Side-chain edits in an antibody against 2-hydroxy-3-oxopropionate reductase

The target was 2-hydroxy-3-oxopropionate reductase from Enterobacteriaceae.

Target sequence, possibly one domain of the enzyme: MKLGFIGLGIMGTPMAINLARAGHQLHVTTIGPVADELLSLGAVSVETARQVTEAADIIFIMVPDTPQVEEVSVG

Starting antibody Fv, with VH and VL each numbered sequentially: VH: QITLKESGPTLVKPTQTLTLTCTFSGFSLDTELEFDSWIRQPPGKALEWLALIILDTFKSNNPSLKSRLTVTKDTSKNQVVLTMTNMDPVDTATYYCARIGDKGGLEYWGQGTLVTVSS VL: DIQMTQSPSSLSTSVGDRVTITCRASQGILKTLAWYQQKPGKAPKLLIYEASKLQSGVASRFSGSGSGTDFTFTISSLQPEDVATYFCQQMLTSIYTFGQGTKLEIK

Structure prediction before any mutation:
């Protein structure tokens, strides 16, 4: 089954990993980096939600609730 | 400012096809990531989700009705259209269009339109 | 698909009382649950998103909690204007499901 993720985050990433381990084909888009384990399982990281909508049979919507509050300093 | 309005017939005969249009004011469907949905509610009964369209490319229908439902987006008119075939008196309901907000959840709703299916 | 079982189906209580409504999903949905208020003749109004987050402009007496399969909606002190039907809705995937609704009345 081709699954799409629009957003991942803390809540979505474990679910995506479990679904990829179960053999589902994943296309994912998210603001931050995609977990290395997810990519190693064959998930395809795409830049836009449109690309997810073109590839998927079912879509999970995991929009982050506070993405701009976490400013990460270098160091 | 986001405003949604349903339009279409209020009386339909059994076996006919219903076409409802949701018109959006205050933005263009071409330029934003938009999740638009149709929901119905028979008088005095629960809400029933019908369909979802994401952009103009992804469409999801209620599995119990999926062969009867078609949802499309006309970006030049800022409209989302629901077509439902083979109408029956049990399909009498108020039909709503709605949009998922930035934070999730169906934040924006039209006022609804009552469709009566009667011979 | 994911079934949502809401209880009670109706509730009659007094102004000032605490109101609790529950919603159970047939499988885990994380926190992808919303609560809506609907008054007669009106469209539903979003109150709670992501199980526990209060929508802008919604009174603080409304709250939600839960994760996975069991969710709770609470009105801490019932006001006369809260007479309505309340619905939960799961949004885990692109196939949505509403609960059956809870009709709330004042004694």
């Amino acid at each position: 089954m081709k699954l799409g993720f629009i957003g991942l985050g803390i809540m979505g990433t474990p679910m995506a990993i479990n679904l990829a381990r179960a053999g589902h084909q994943l296309h994912v888009t998210t603001i931050g980096p995609v977990a290395d384990e997810l990519l190693s399982l064959g998930a395809v990281s795409v830049e836009t939600a449109r690309q997810v909508t073109e590839a998927a049979d079912i879509i999970f919507i995991m929009v982050p609730d506070t993405p701009q509050v976490e400013e990460v300093s270098v160091g | 400012q986001i405003t949604l309005k349903e339009s279409g017939p209020t009386l339909v005969k059994p076996t006919q096809t219903l076409t409802l249009t949701c018109t959006f004011s205050g933005f263009s469907l071409d330029t934003e990531l938009e999740f638009d949905s149709w929901i119905r509610q028979p008088p005095g009964k629960a809400l029933e989700w019908l369909a979802l369209i994401i952009l103009d490319t992804f469409k999801s229908n209620n599995p119990s009705l999926k062969s009867r439902l078609t949802v499309t987006k006309d970006t030049s008119k800022n409209q989302v259209v629901l077509t439902m075939t083979n109408m029956d008196p049990v399909d009498t309901a108020t039909y709503y269009c709605a949009r998922i907000g930035d934070k999730g959840g169906l934040e924006y709703w039209g006022q609804g339109t009552l469709v009566t299916v009667s011979s | 698909d994911i079934q949502m079982t809401q209880s009670p189906s109706s509730l009659s209580t007094s102004v000032g009382d605490r109101v609790t409504i529950t919603c159970r999903a047939s499988q885990g949905i994380l926190k992808t649950l919303a609560w809506y208020q609907q008054k007669p003749g009106k469209a539903p109004k979003l109150l709670i998103y992501e199980a526990s987050k209060l929508q802008s402009g919604v009174a603080s007496r409304f709250s939600g909690s839960g994760s996975g399969t069991d969710f709770t909606f609470t009105i801490s002190s019932l006001q006369p204007e809260d007479v309505a039907t309340y619905f939960c809705q799961q949004m885990l995937t692109s196939i949505y499901t509403f609960g059956q609704g809870t009709k709330l009345e004042i004694k």

All structures here were modeled, so every effect on binding is a prediction rather than a measurement.

With VH Asp56Gln + VL Tyr96Phe, predicted binding held roughly steady. VH Asp56 had formed a salt bridge with the target's Arg50, while the neutral glutamine found no lasting partner. VL Phe96, lacking tyrosine's hydroxyl, settled against target Ile61, which Tyr96 had only grazed. Elsewhere, VL Leu92 gained a backbone hydrogen bond to that isoleucine, and VL Lys53 lost its salt bridge to target Asp65. Gains and losses may have canceled. The starting design remained the template, the best design so far and the base for the next variant.

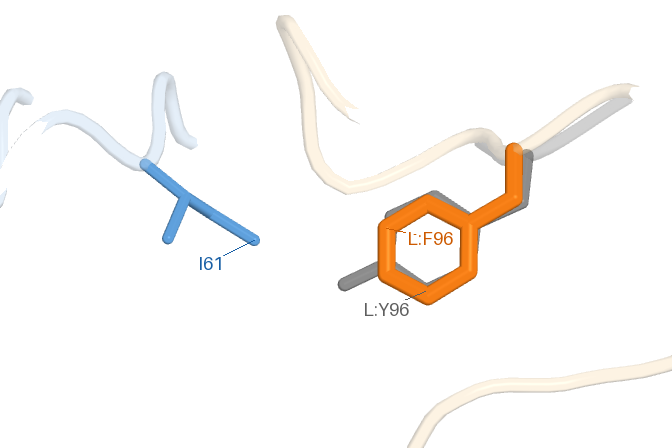
VL Tyr96Phe beside target Ile61, with the old side chain in gray, the new one in orange and the target in blue. Throughout, dashed lines are the polar contacts of just the one model drawn; the text follows the consensus of the predictions, so the two can differ.

Versus the template, the VH Thr57Ser variant was predicted to be the weaker binder. Threonine had hydrogen-bonded to Thr53 in a target helix, and the serine variant could not be placed reliably on the target. Serine keeps the hydroxyl but lacks the methyl group, so threonine's branching may have helped orient that bond.

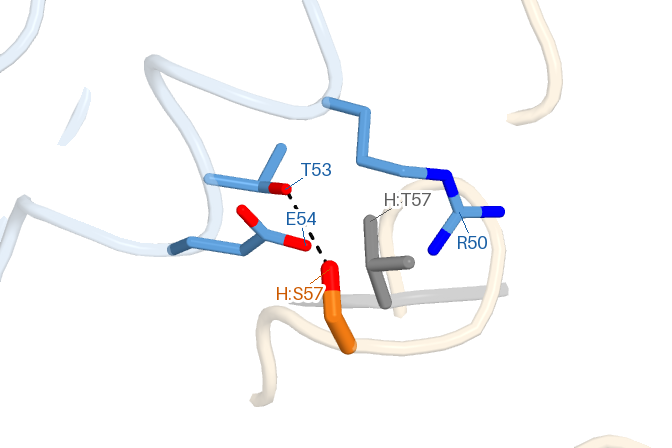
VH Thr57Ser with target Arg50, Thr53 and Glu54.

As a result of VH Lys103Tyr, computed affinity hardly moved. The lysine, in CDR-H3, had no consistent contact, whereas the tyrosine ring rested on Val63 in a target loop. Meanwhile, VH Phe35 lost its packing against target Ile6, possibly offsetting the gain. The edit was not kept.

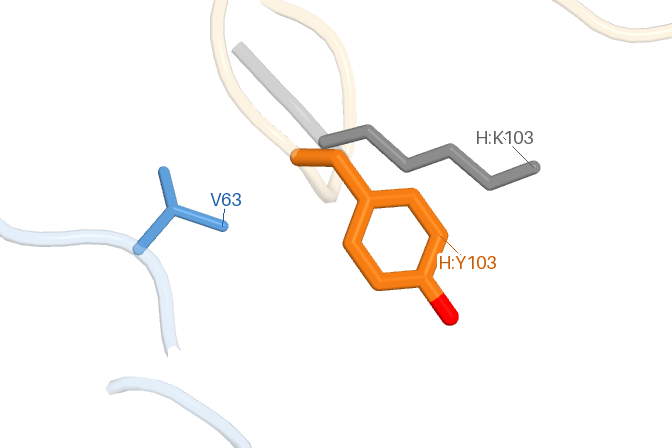
VH Lys103Tyr beside target Val63.

As for VL Thr32Val, the variant was expected to bind much like the template. Threonine had only brushed target Met62, and valine, similar in shape but nonpolar, made no stable contact. Little seemed to depend on this hydroxyl, and the template stood.

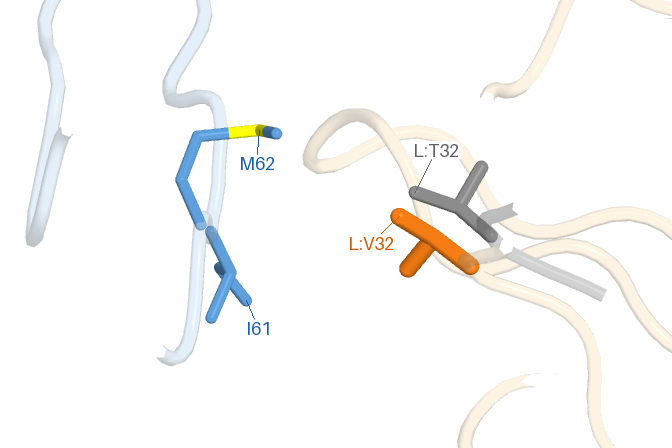
VL Thr32Val near target Ile61 and Met62.

With VH Thr31Asp, predicted binding improved. Neither residue at this CDR-H1 position held a contact with the target, so the contacts did not explain the gain. An effect on loop shape or longer-range electrostatics was possible. This variant became the template.

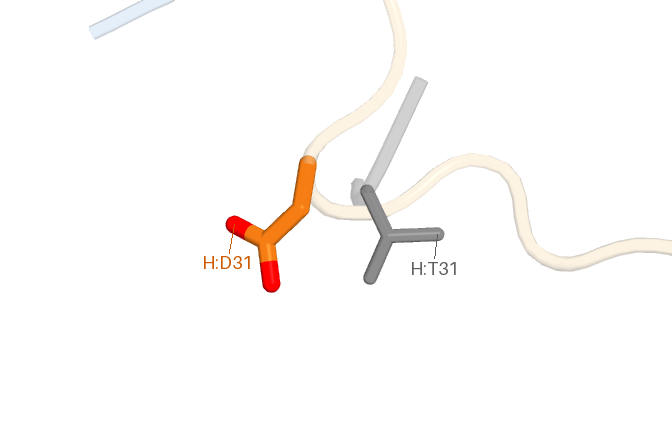
VH Thr31Asp, with no target residue close enough to be drawn.

Against that template, VH Leu33Met + VH Lys103Thr was modeled as the weaker binder. VH Leu33 had touched both Ile6 in a target strand and Ala49 in a target helix, but methionine kept only Ile6. VH Thr103 skimmed target Val63 and Pro64, as peripheral as the lysine had been, and VL Glu50 picked up contact with target Met11. Flexible methionine may have fitted less snugly than branched leucine, though the two edits' effects could not be separated. Both were dropped.

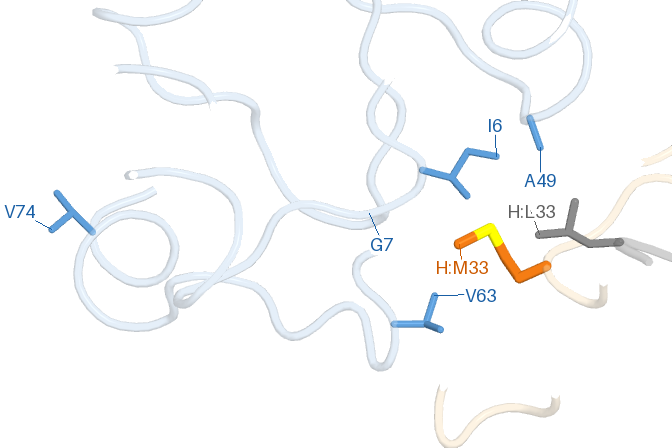
VH Leu33Met among target Ile6, Gly7, Ala49, Val63 and Val74.

As a result of VH Phe35Ile + VL Tyr96Phe, predicted affinity increased. The VH Phe35 ring had reached target Ile6 and Ile61, and the smaller isoleucine retained just Ile61. VL Phe96 again turned a glancing touch on that residue into proper packing, while VH Leu33 lost contact with target Ala49. The new side chains may have made a better-fitting nonpolar surround for target Ile61. VL Tyr96Phe had appeared earlier only with a different partner, so neither edit could take sole credit. Both entered the template.

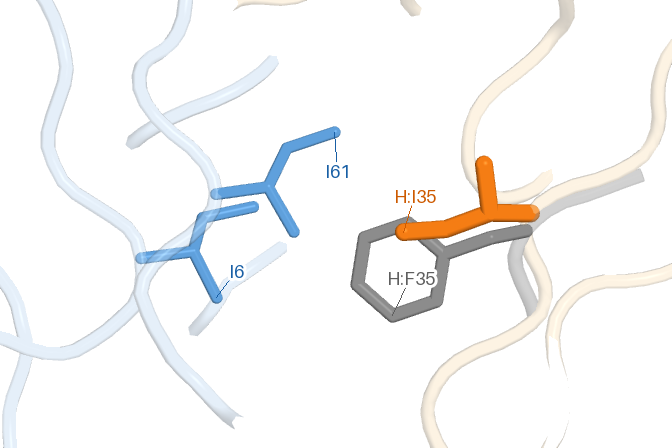
VH Phe35Ile with target Ile6 and Ile61.

In the case of VH Phe58Met, the antibody was predicted to bind more loosely. The phenylalanine had lain across target Thr53, Asp57 and Ile59, spanning helix, loop and strand. Methionine kept Thr53 and Ile59 but lost Asp57, suggesting that a broad ring covered this surface better than a narrow chain. Phenylalanine stayed.

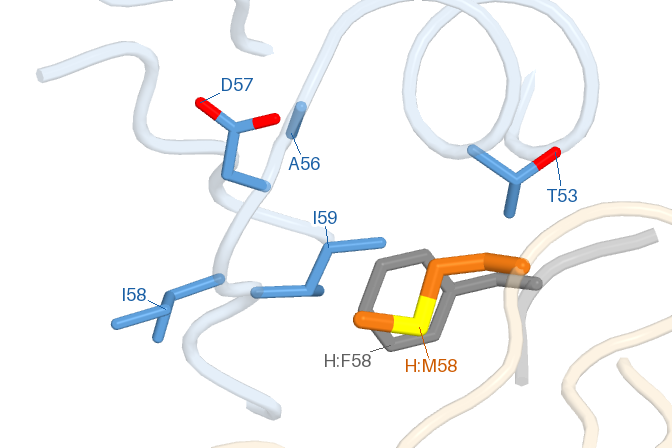
VH Phe58Met with target Thr53, Ala56, Asp57, Ile58 and Ile59.

With VL Leu92Val, modeled binding weakened. The backbone hydrogen bond to target Ile61 survived, but the shorter valine no longer reached target Met15 or Phe60, and VL Thr93 lost its hold on target Ile58. Target Asp65 gained a salt bridge with VL Lys53 but also came near the like charge of VL Glu50. The lost hydrophobic packing was the likeliest cause, and leucine was retained.

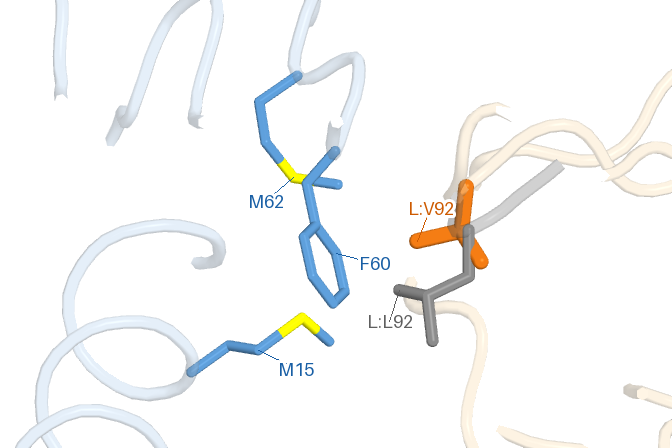
VL Leu92Val with target Met15, Phe60 and Met62.

Compared with the template, VH Ile54Val was expected to be the weaker binder. Isoleucine had bridged the target's helical Thr53 and its strand residue Ile59. Valine, one carbon smaller, touched only Thr53. Reaching the nonpolar strand apparently mattered, and the edit was set aside.

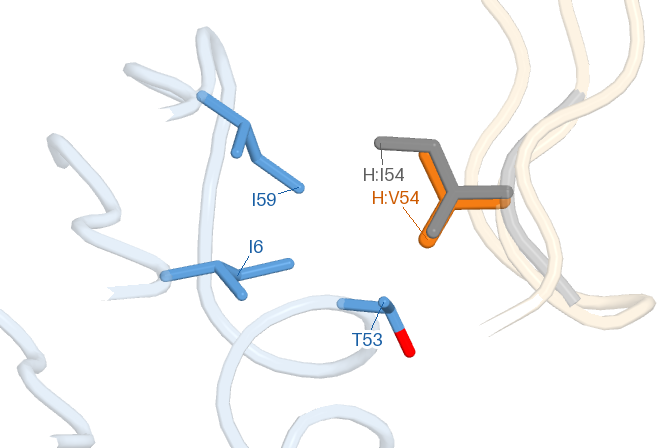
VH Ile54Val with target Ile6, Thr53 and Ile59.

Following VL Met91Ser, computed affinity increased. Methionine and serine both made only marginal contact with target Ile61, so direct contacts offered no explanation. A small residue might have let CDR-L3 sit more comfortably, but that was conjecture. The edit joined the template.

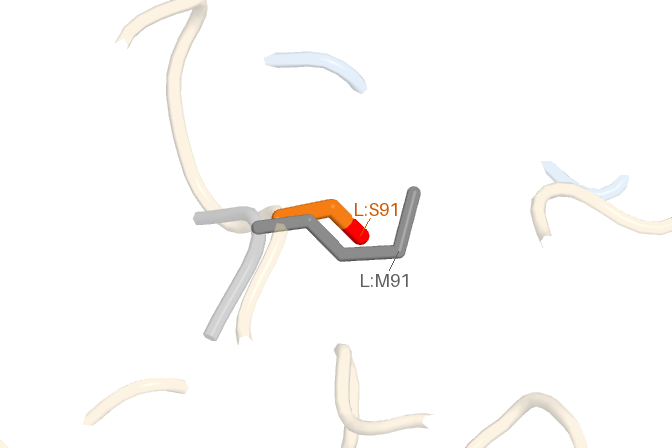
VL Met91Ser, with no target residue near enough to show.

As for VL Lys31Ile + VL Thr93Asn, the variant was predicted to bind far more loosely. Both positions kept their partners, VL Ile31 against target Met11 and VL Asn93 against target Ile58 and Phe60. The losses lay elsewhere: target Ile61 lost its backbone hydrogen bond with VL Leu92 and its packing with VL Phe96, and VH Ile54 parted from target Ile6, which it reached in this template. VH Phe58 did gain contact with target Ala56. The pair may have disturbed how CDR-L3 lay along the target strand, though neither edit could be blamed alone. Neither was kept.

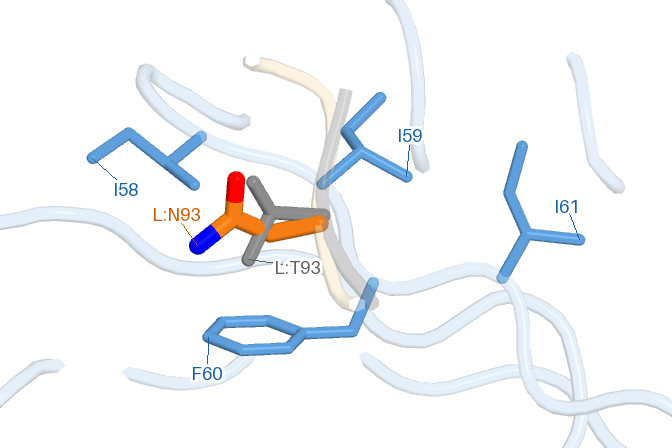
VL Thr93Asn beside target Ile58, Ile59, Phe60 and Ile61.

With VH Asp30Asn + VH Ile54Gln, predicted binding weakened sharply. No trustworthy arrangement of the complex emerged, leaving only the old contacts as a guide. VH Asp30 had no regular partner, whereas VH Ile54 had nestled against target Ile6, Thr53 and Ile59. A polar amide in that largely nonpolar spot was a plausible cause, in keeping with the position's sensitivity to valine, but VH Asp30Asn could have contributed. The template was unchanged.

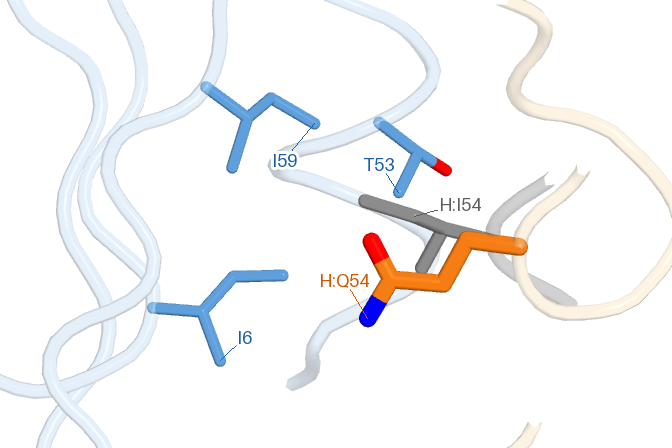
VH Ile54Gln with target Ile6, Thr53 and Ile59.

Versus the template, VH Leu55Asn was computed to be the weaker binder. Leucine had leaned on target Arg50, whose long side chain offers nonpolar surface. Asparagine instead touched and hydrogen-bonded to target Thr53. VH Leu33 and VH Thr57 gained contact with target Ala49 and Glu54, respectively, but VH Ile54 lost target Ile6 and Ile59, and VL Phe96 lost target Ile61. The new hydrogen bond seemed a poor trade for packing on the strands, and leucine stayed.

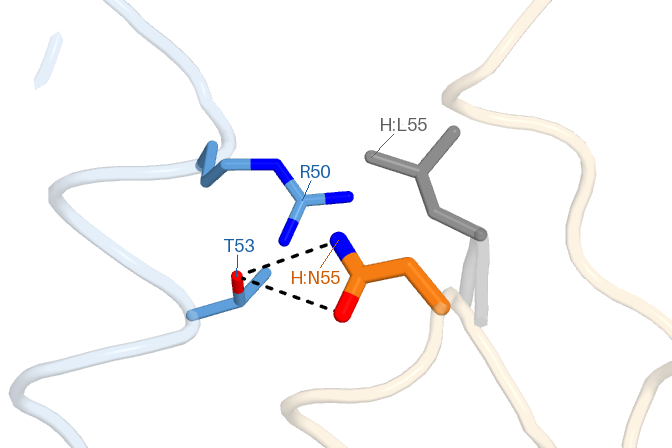
VH Leu55Asn with target Arg50 and Thr53, the old binder overlaid on the new pose.

After VH Lys103Tyr, now made on the updated template, predicted affinity held. Lysine had grazed target Pro64, and tyrosine touched Pro64 and Val63 only lightly. The ring apparently buried too little surface to matter, and it was not adopted.

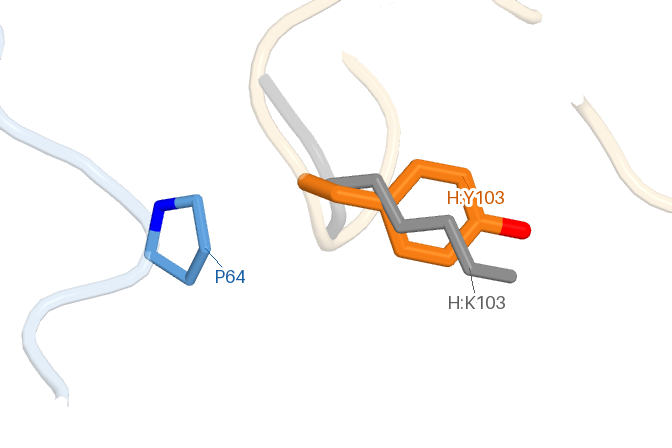
VH Lys103Tyr near target Pro64.

For VH Lys103Gly, modeled binding was about as tight as the template's. Glycine, with no side chain at all, still brushed target Val63 and Pro64. Together with the tyrosine results, this suggested that the side chain here contributed little. The template kept its lysine.

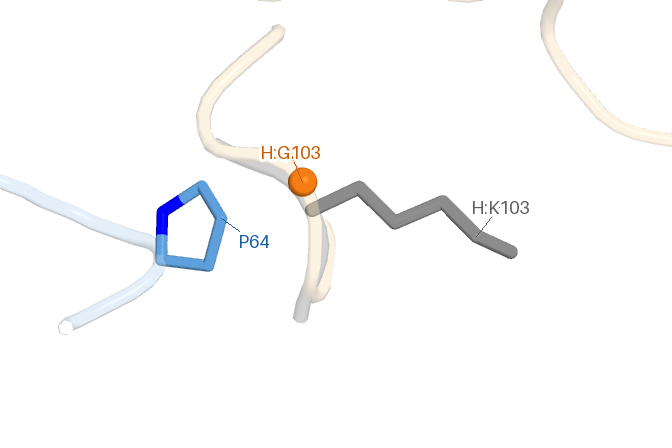
VH Lys103Gly near target Pro64.

With VL Thr93Tyr, predicted binding held steady. Tyrosine lay against target Ile58 and Phe60, just as threonine had. The position seemed to have room for a large ring without profiting from it, and the edit was not carried forward.

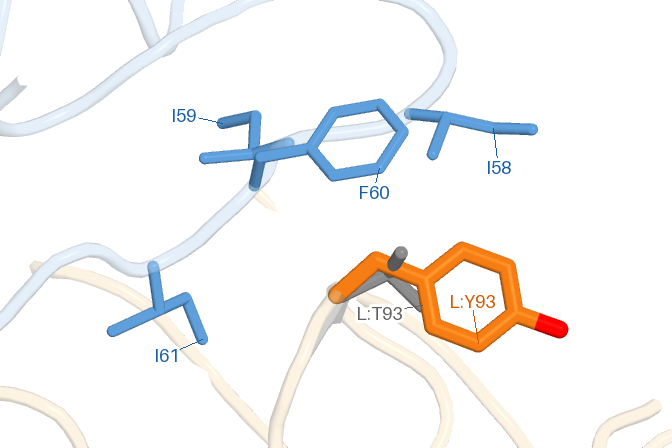
VL Thr93Tyr beside target Ile58, Ile59, Phe60 and Ile61.

The best design overall carried VH Thr31Asp + VH Phe35Ile + VL Met91Ser + VL Tyr96Phe. It was predicted to bind far better than the starting antibody, although confidence in its modeled interface was only moderate.

Its sequence: VH: QITLKESGPTLVKPTQTLTLTCTFSGFSLDDELEIDSWIRQPPGKALEWLALIILDTFKSNNPSLKSRLTVTKDTSKNQVVLTMTNMDPVDTATYYCARIGDKGGLEYWGQGTLVTVSS VL: DIQMTQSPSSLSTSVGDRVTITCRASQGILKTLAWYQQKPGKAPKLLIYEASKLQSGVASRFSGSGSGTDFTFTISSLQPEDVATYFCQQSLTSIFTFGQGTKLEIK

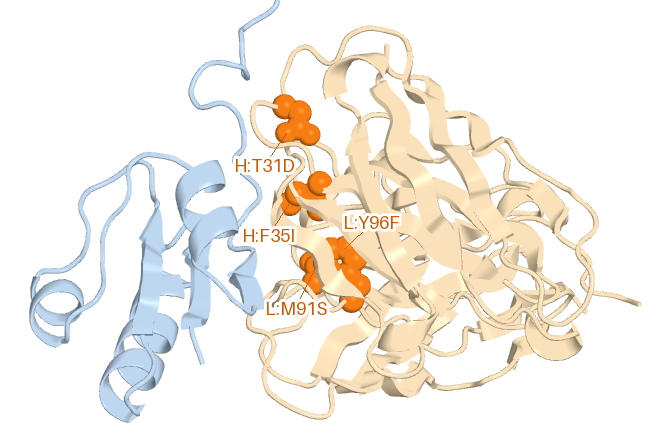
The whole final complex, with the target in pale blue, the binder in pale orange and the side chains that differ from the start as orange spheres.

Taken together, the predictions favored a binder that covered the target's hydrophobic strands, at Ile6 and from Ile58 to Ile61, with well-fitted nonpolar side chains. CDR-L3 paired with the target backbone, VL Leu92 bonding to Ile61 and VL Ser94 to Ile59. Leucine's reach at VL 92 also took in target Met15 and Phe60, while VL Leu30 covered target Met11, Met15 and Met62. VH Ile35 and VL Phe96 were favored as a pair around target Ile61, with VH Leu33 on target Ile6.

Where the target's helix met its strand, the predictions preferred isoleucine at VH 54, an aromatic ring at VH 58, leucine at VH 55 against target Arg50, and threonine at VH 57 bonded to target Thr53. VH Asp56 added a salt bridge to target Arg50, though its worth was never tested alone. VH Asp31 and VL Ser91 were favored for reasons the contacts did not reveal, while VH 103 tolerated tyrosine or glycine, VL 32 valine and VL 93 tyrosine. The changes to avoid, by these predictions, were trimming the side chains at VH 54, VH 57, VH 58 or VL 92, and putting polar amides in place of the nonpolar residues that lay against the target, even in exchange for a new hydrogen bond.